Designing a minibinder against a HEAT repeat domain-containing protein from Methanomicrobiales

Target sequence: MAYKWKNRTEVDEAVVVVMNSLDQGPDLSPWLVRTIKAAIADSDPEMGAYFHEEIKKHAPDAVRWFIK

Starting binder: PLFFLPEEVKEIIKEILKFGERKEEEIENGEIPVTEEELEEFKKELEEFEEKMKDKENKRIVRFLVRMVMSTLREKIRERRRRERRGEGGEENQ

The predicted pose of the binder on its target:
């Protein structure tokens, strides 16, 4: 079972990781992307929706990796 | 802004991600399966980075990442174990 987000605070922490990964280079680690997608799939749907909203707001350059 | 982390923390994040990627490859492709005991040792190494964080917010970010990496690796170990049980006596032995 992949990592399951417990609350919105953990989603915020994931968004911070993404933001700071983009700051280090133009591409996200493929491993990070796969790991987050797995967590979204195993978490309650509202956590995934919140992650997508926060990425659009705070890390728009990452949208293409997570939102089709 | 609060979303920007110190350079040292960003470097630690990068190292944790590289660790996870490397270990996942070892778990999937290694001739000798990585054990959960070995993975626990890797977790302790990663937690040393966490313990170096004096700022509680930075520590929370690193701790979250460490947890996510470890959960992923544990699942890969379980997947490898299931595959080996199914393939026992056959496909990887000549």
């Amino acid at each position: 079972m992949a990592y399951k987000w417990k609350n919105r605070t953990e989603v915020d922490e994931a968004v911070v990781v993404v933001m700071n990964s983009l700051d280090q280079g133009p591409d996200l680690s493929p491993w990070l992307v796969r790991t987050i997608k797995a967590a979204i799939a195993d978490s309650d749907p509202e956590m995934g929706a919140y992650f997508h909203e926060e990425i659009k707001k705070h890390a728009p350059d990452a949208v293409r990796w997570f939102i089709k | 802004p609060l979303f920007f982390l110190p350079e040292e923390v960003k470097e630690i994040i990068k190292e944790i991600l590289k660790f996870g990627e490397r270990k996942e490859e070892e778990i999937e492709n290694g001739e000798i399966p990585v054990t959960e005991e070995e993975l626990e040792e890797f977790k302790k190494e990663l937690e040393e980075f966490e313990e170096k964080m004096k700022d509680k917010e930075n520590k929370r970010i690193v701790r979250f990442l460490v947890r996510m990496v470890m959960s992923t690796l544990r699942e890969k170990i379980r997947e490898r174990r299931r595959r080996e049980r199914r393939g026992e006596g056959g496909e990887e032995n000549q």

All structures and outcomes here come from a structural model, so they are plausible predictions that no experiment has checked.

1. In the binder's third helix, R60 forms a salt bridge with target E13, while R78 makes no lasting contact. What does R60G/R78Y do?

Result: Predicted affinity holds about level, and the starting binder remains the parent sequence. G60 only grazes target E13, and Y78 stays off the interface. The binder's opening loop gives up backbone hydrogen bonds to target N20, while binder E75 gains one to target A2. The salt bridge seems dispensable, though new contacts may mask its loss.

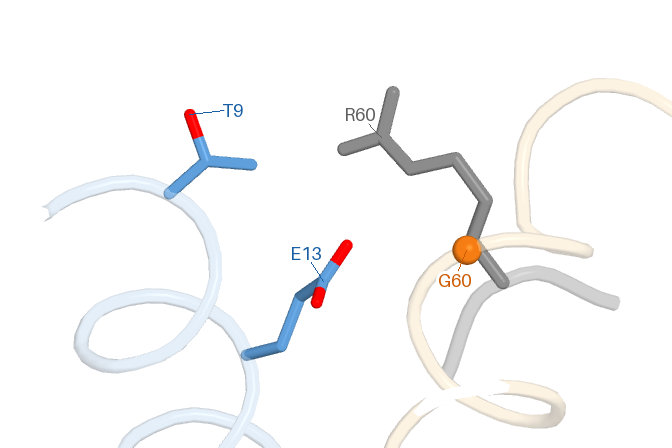
R60G beside target T9 and E13, with the old side chain in gray, the new one in orange and target residues in blue. The close-ups each come from a single predicted structure, whose polar contacts are dashed; the discussion ignores those that don't recur across predictions.

2. Binder E24, in the first helix, lies against target W31, hydrogen-bonds to it and forms a salt bridge with target R34. What follows from E24L/R60K, which also alters the partner of target E13?

Result: Predicted affinity falls, and the pair is dropped. L24 still lies against target W31 but can form neither polar bond, and K60 hardly reaches target E13. Since step 1 tolerates losing the bridge at position 60, E24L is the likelier cause.

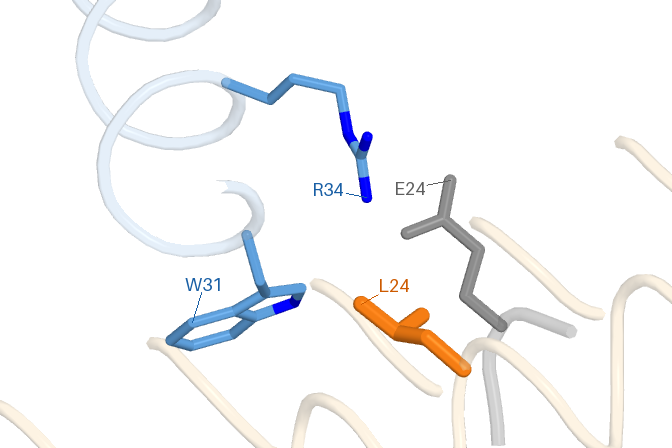
E24L with target W31 and R34.

3. Binder K14 brushes target Q24, and binder L17 nestles against target W31 and L32. How does K14E/L17F/E24M/R60K fare, given the polar bonds of binder E24 and R60?

Result: There is a steep fall in predicted affinity, and the parent sequence stays. The model cannot place this binder reliably, so no contacts can be read. Crowding by F17 and loss of the E24 carboxylate are both plausible causes, but they cannot be separated.

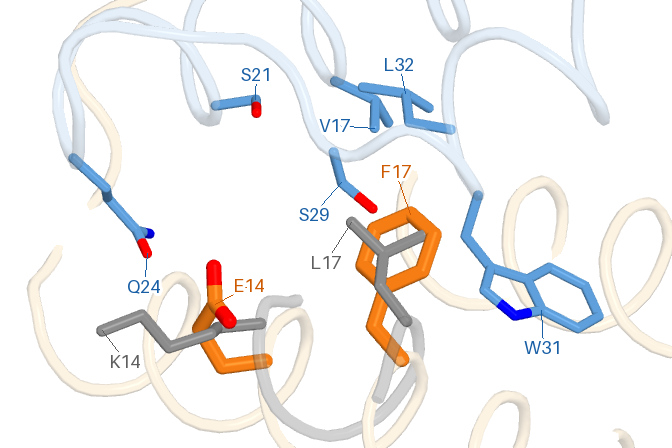
L17F and K14E near target V17, S21, Q24, S29, W31 and L32.

4. Binder F4 rests on target D23, G20 grazes target W31, R67 sits near the like charge of target K6, and L73 has no stable partner. What happens with F4Y/G20F/R67F/L73Y?

Result: Predicted affinity falls, so none is kept. Binder F20 and Y73 both meet target W31, F20 adding a backbone hydrogen bond, and F67 reaches target Y3. Binder Y4 only skims target N20 and D23. The added contacts do not explain the loss, but they show that more aromatic contact need not help.

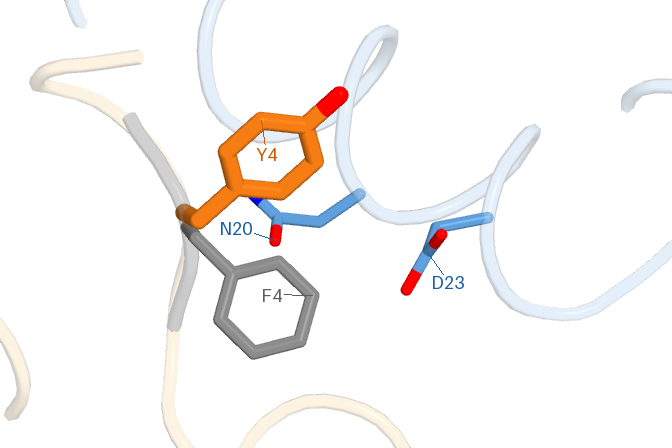
F4Y next to target N20 and D23.

5. In the opening loop, binder F3 and L5 make backbone hydrogen bonds to target N20, and L5 also leans on target V16 and N20. What is the effect of F3Y/L5M?

Result: Predicted affinity is essentially unchanged, and the parent sequence stands. Both hydrogen bonds survive, although M5 loses target V16. Bonds made by the backbone probably let this loop accept similar side chains.

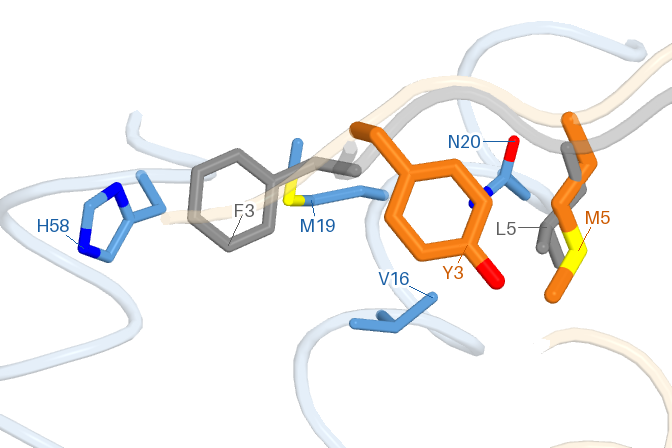
F3Y and L5M with target V16, M19, N20 and H58.

6. Binder E7 is close to the like charge of target D23, as binder R67 is to target K6. Binder E21 lies against target W31, and F3 bonds to target N20. Where does F3Y/E7D/E21D/R67M lead?

Result: It leads to a fall in predicted affinity and is discarded. Binder Y3 keeps its backbone bond, D7 brushes target Q24, and M67 meets target Y3. The shorter D21 hardly reaches target W31, which may outweigh relief from the like-charge pairs, though no change is isolated.

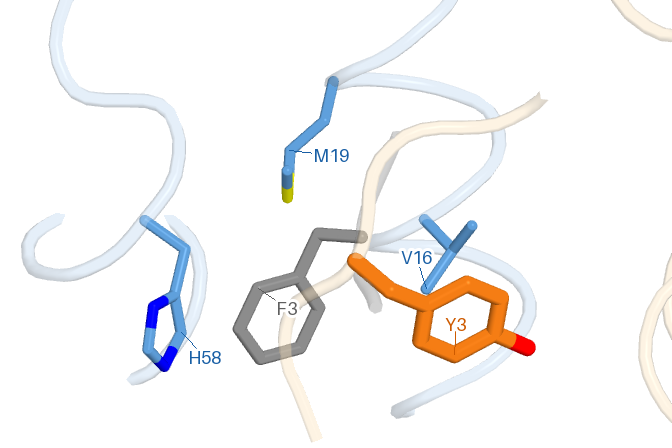
F3Y near target V16, M19 and H58.

7. Binder F64, in the third helix, spreads across target Y3, W5, E10, E13 and A14. Binder L5 holds target V16 and N20, R60 pairs with target E13, and L73 is free. What does L5F/R60Q/F64M/L73A do?

Result: Predicted affinity falls, leaving the parent sequence in place. F5 preserves the loop's contacts, Q60 loses the salt bridge, and A73 remains free. M64 retains only target E13 and A14, so retreat from the aromatic target residues Y3 and W5 is a reasonable suspect.

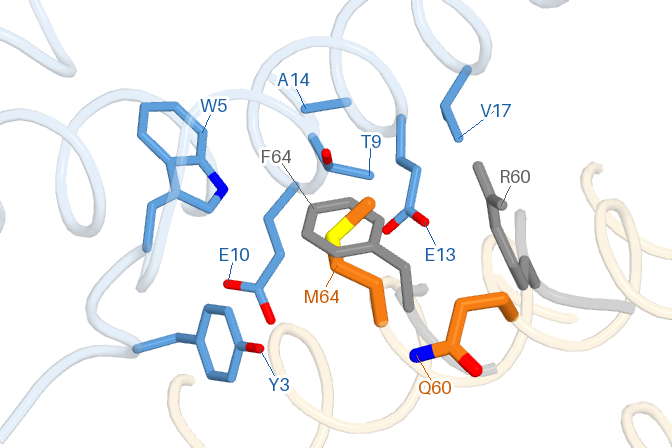
F64M and R60Q among target Y3, W5, T9, E10, E13, A14 and V17.

8. What about E24L/R78K, which replaces the binder glutamate bonded to target W31 and R34, along with an arginine that has no regular partner?

Result: Again predicted affinity falls, and the changes are set aside. L24 keeps only nonpolar contact with target W31, and K78 stays clear. Together with step 2, this strongly suggests that the hydrogen bond and salt bridge of binder E24 matter.

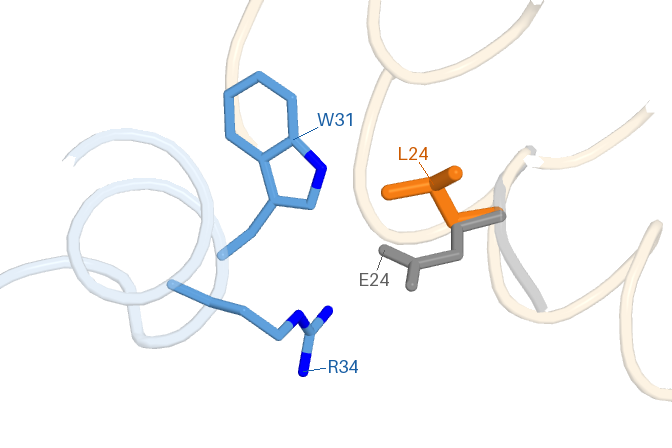
E24L facing target W31 and R34.

9. Binder I61, in the third helix, touches target E13 and V16. How does the slightly smaller side chain of I61V fare?

Result: Predicted affinity hardly moves, and the change is not adopted. V61 lets go of target E13 but keeps V16, so a small branched hydrophobic residue appears sufficient.

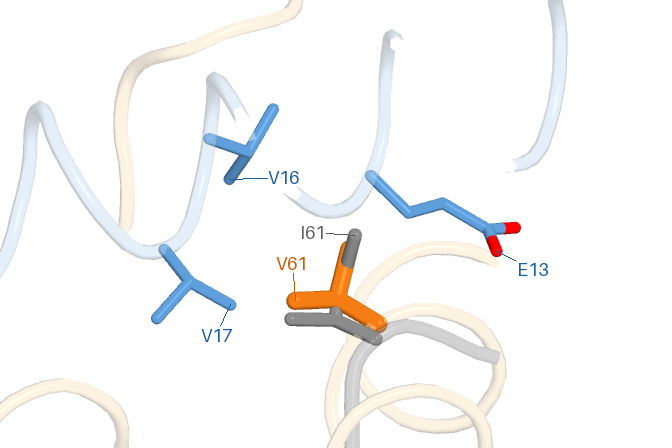
I61V with target E13, V16 and V17.

10. Binder P1, at the chain's tip, has no lasting contact, and binder R67 lies near the positive target K6. What comes of P1S/R67K?

Result: Predicted affinity rises, and this becomes the parent sequence. S1 brushes target H58, while K67 lies against target Y3 and no longer sits close to K6. Less repulsion or a freer chain end could contribute. Touching target Y3 is no guarantee, since position 67 also does so in steps 4 and 6.

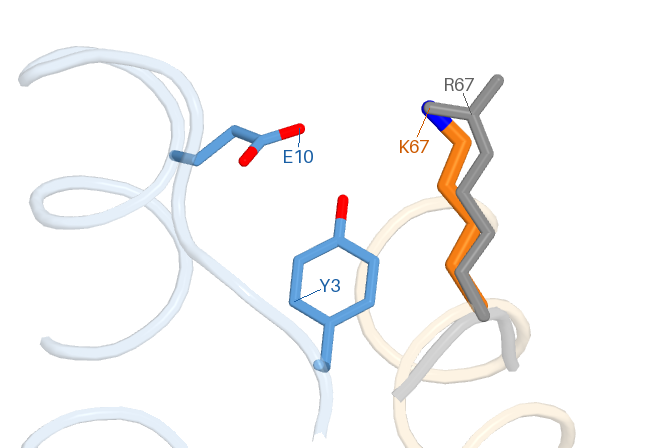
R67K beside target Y3 and E10.

11. Binder F64 covers target Y3, W5, E10, E13 and A14. What happens when F64I exchanges its ring for a branched aliphatic side chain?

Result: The change is carried forward, as predicted affinity rises. I64 touches target Y3, E10 and E13, while binder L65 now reaches target V17 and binder M68 reaches target W5. The compact side chain may let the helix seat better. The gain comes even though binder K67 nears target K6 again and some contacts lapse, including binder L17 with target W31.

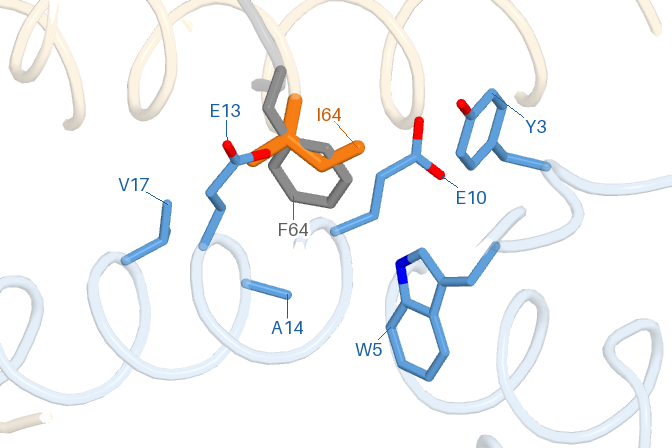
F64I among target Y3, W5, E10, E13, A14 and V17.

12. Binder I64 now sits against target Y3, E10 and E13. What does shrinking it further, with I64A, do?

Result: Predicted affinity falls, so isoleucine stays. A64 touches only target E13, and binder M68 loses target W5. Alanine probably leaves the site underfilled, which suggests a preference for intermediate bulk.

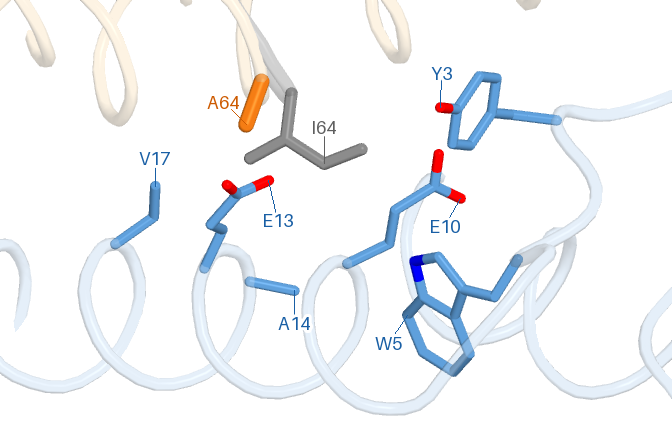
I64A with target Y3, W5, E10, E13, A14 and V17.

13. Binder E11, in the first helix, makes no consistent contact with the target. What is the effect of reversing its charge with E11K?

Result: No real shift appears in predicted affinity, and E11 is retained. K11 finds no partner either, so charge here seems to matter little.

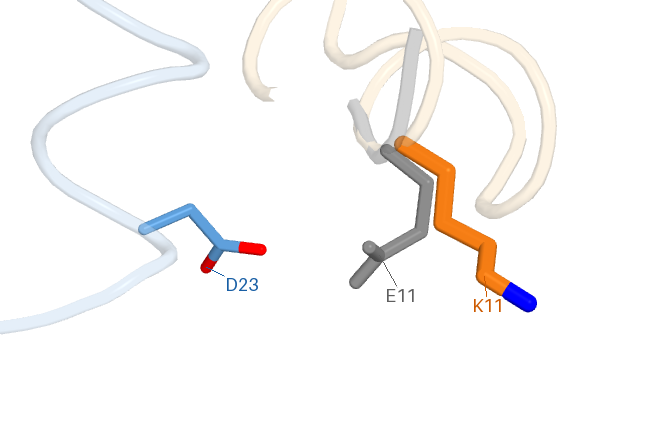
E11K and target D23.

14. Binder I64 contacts target Y3, E10 and E13, and binder T72 rests on target W31. How do the amide side chains of I64N/T72Q fare?

Result: Predicted affinity falls, and both are rejected. N64 hydrogen-bonds to target Y3 and the backbone of E10, and Q72 touches target W31 and T35. However, binder I61, L65 and M68 lose target V16, V17 and I36, respectively. The new polar bonds apparently fail to repay the lost hydrophobic packing, though either change could be responsible.

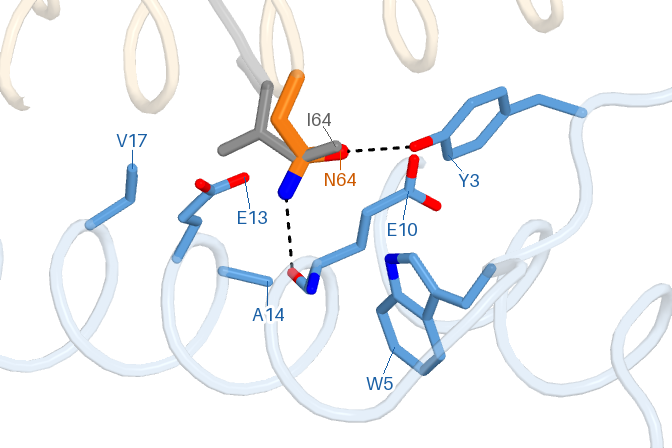
I64N surrounded by target Y3, W5, E10, E13, A14 and V17.

15. Binder M68 is tucked against target Y3, W5 and I36. Binder L5 holds target V16 and N20, E21 lies on target W31, and K14 has no firm contact. What does L5M/K14M/E21D/M68E bring?

Result: Predicted affinity falls sharply, and the parent sequence is kept. No dependable binding arrangement emerges. Placing a charge among hydrophobic residues through M68E is the most likely culprit, but E21D, also present in step 6, may share the blame.

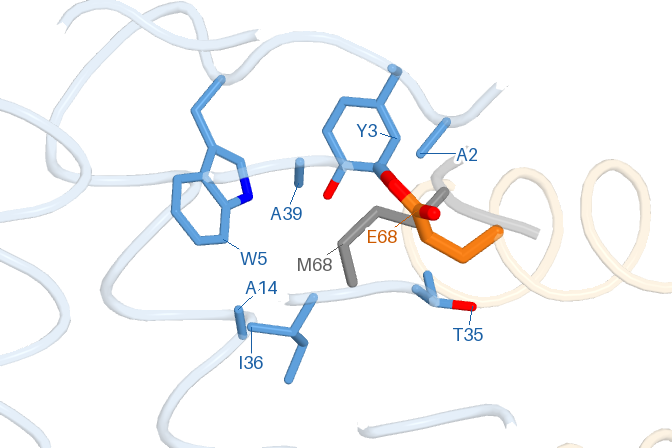
M68E near target A2, Y3, W5, A14, T35, I36 and A39.

16. Binder E75, further along the third helix, touches target M1 and hydrogen-bonds to its backbone. What does the shorter acid of E75D do?

Result: Predicted affinity stays about where it is, so the change is not taken up. D75 keeps both interactions and also bonds to the backbone of target A2. Either acid seems to suit this end of the target.

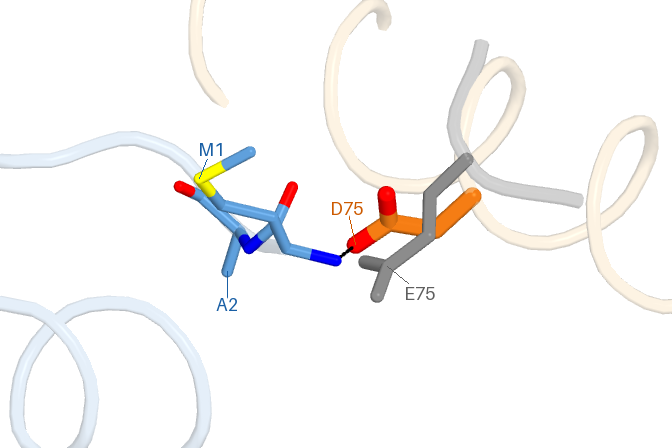
E75D beside target M1 and A2.

17. Binder I61 touches target E13 and V16, binder S71 lies against target A2 and Y3, and binder I77 and R80 make no persistent contact. What is the outcome of I61V/S71G/I77M/R80V?

Result: Predicted affinity rises, and all four changes are kept. V61 holds target E13 and V16, G71 only skims target M1, A2 and Y3, and M77 and V80 remain off the interface. Far along the chain, binder L2 gains target V15, V16 and H58. A small shift in the binder's seating may be responsible. I61V alone is neutral on the earlier parent sequence in step 9, and no single change can be credited here.

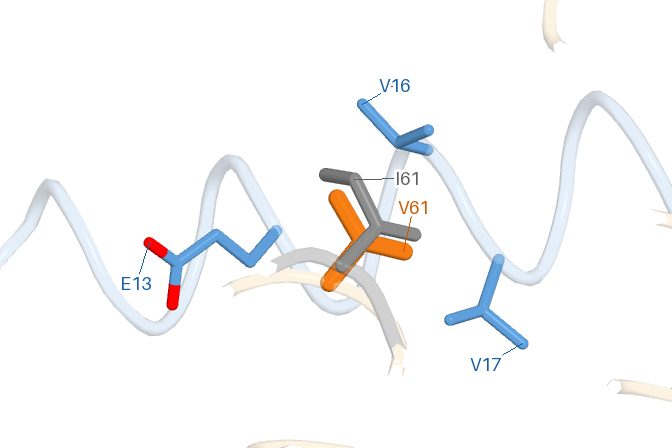
I61V against target E13, V16 and V17.

The best design carries P1S/I61V/F64I/R67K/S71G/I77M/R80V. Its interface is modelled with confidence, and its predicted affinity is far above that of the starting binder.

Final sequence: SLFFLPEEVKEIIKEILKFGERKEEEIENGEIPVTEEELEEFKKELEEFEEKMKDKENKRVVRILVKMVMGTLREKMREVRRRERRGEGGEENQ

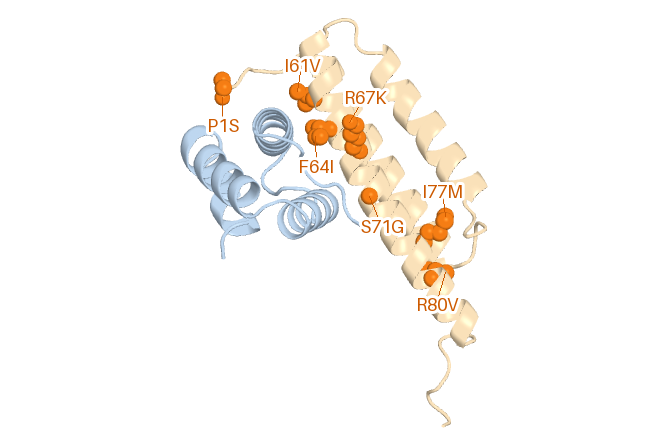
The final complex, with the target in pale blue, the binder in pale orange and side chains that differ from the start as orange spheres.

For this target, the predictions favor hydrophobic side chains of moderate size along the binder's third helix. The clearest case is position 64, facing target Y3, W5, E10 and E13, where isoleucine does better than phenylalanine or alanine. Beside it, M68 covers target Y3, W5, A14 and I36, L65 meets target V17, and valine or isoleucine at 61 meets target V16.

Target W31 is the other focus, surrounded by binder L17, E21, E24, V69, T72 and L73. The predictions favor keeping glutamate at 24 for its bonds to target W31 and R34 and, less certainly, the longer acid at 21. The best design also keeps hydrophobic L2, F3 and L5 against target V16, a backbone bond from L5 to target N20, and a salt bridge from binder K10 to target D23. Binder positions 11 and 75 tolerate the changes tried.

The predictions argue against alanine at 64 and against a nonpolar residue at 24. On the weaker evidence of combined changes, they also discourage a polar residue at 64, a charge at 68 and extra aromatic bulk around target W31.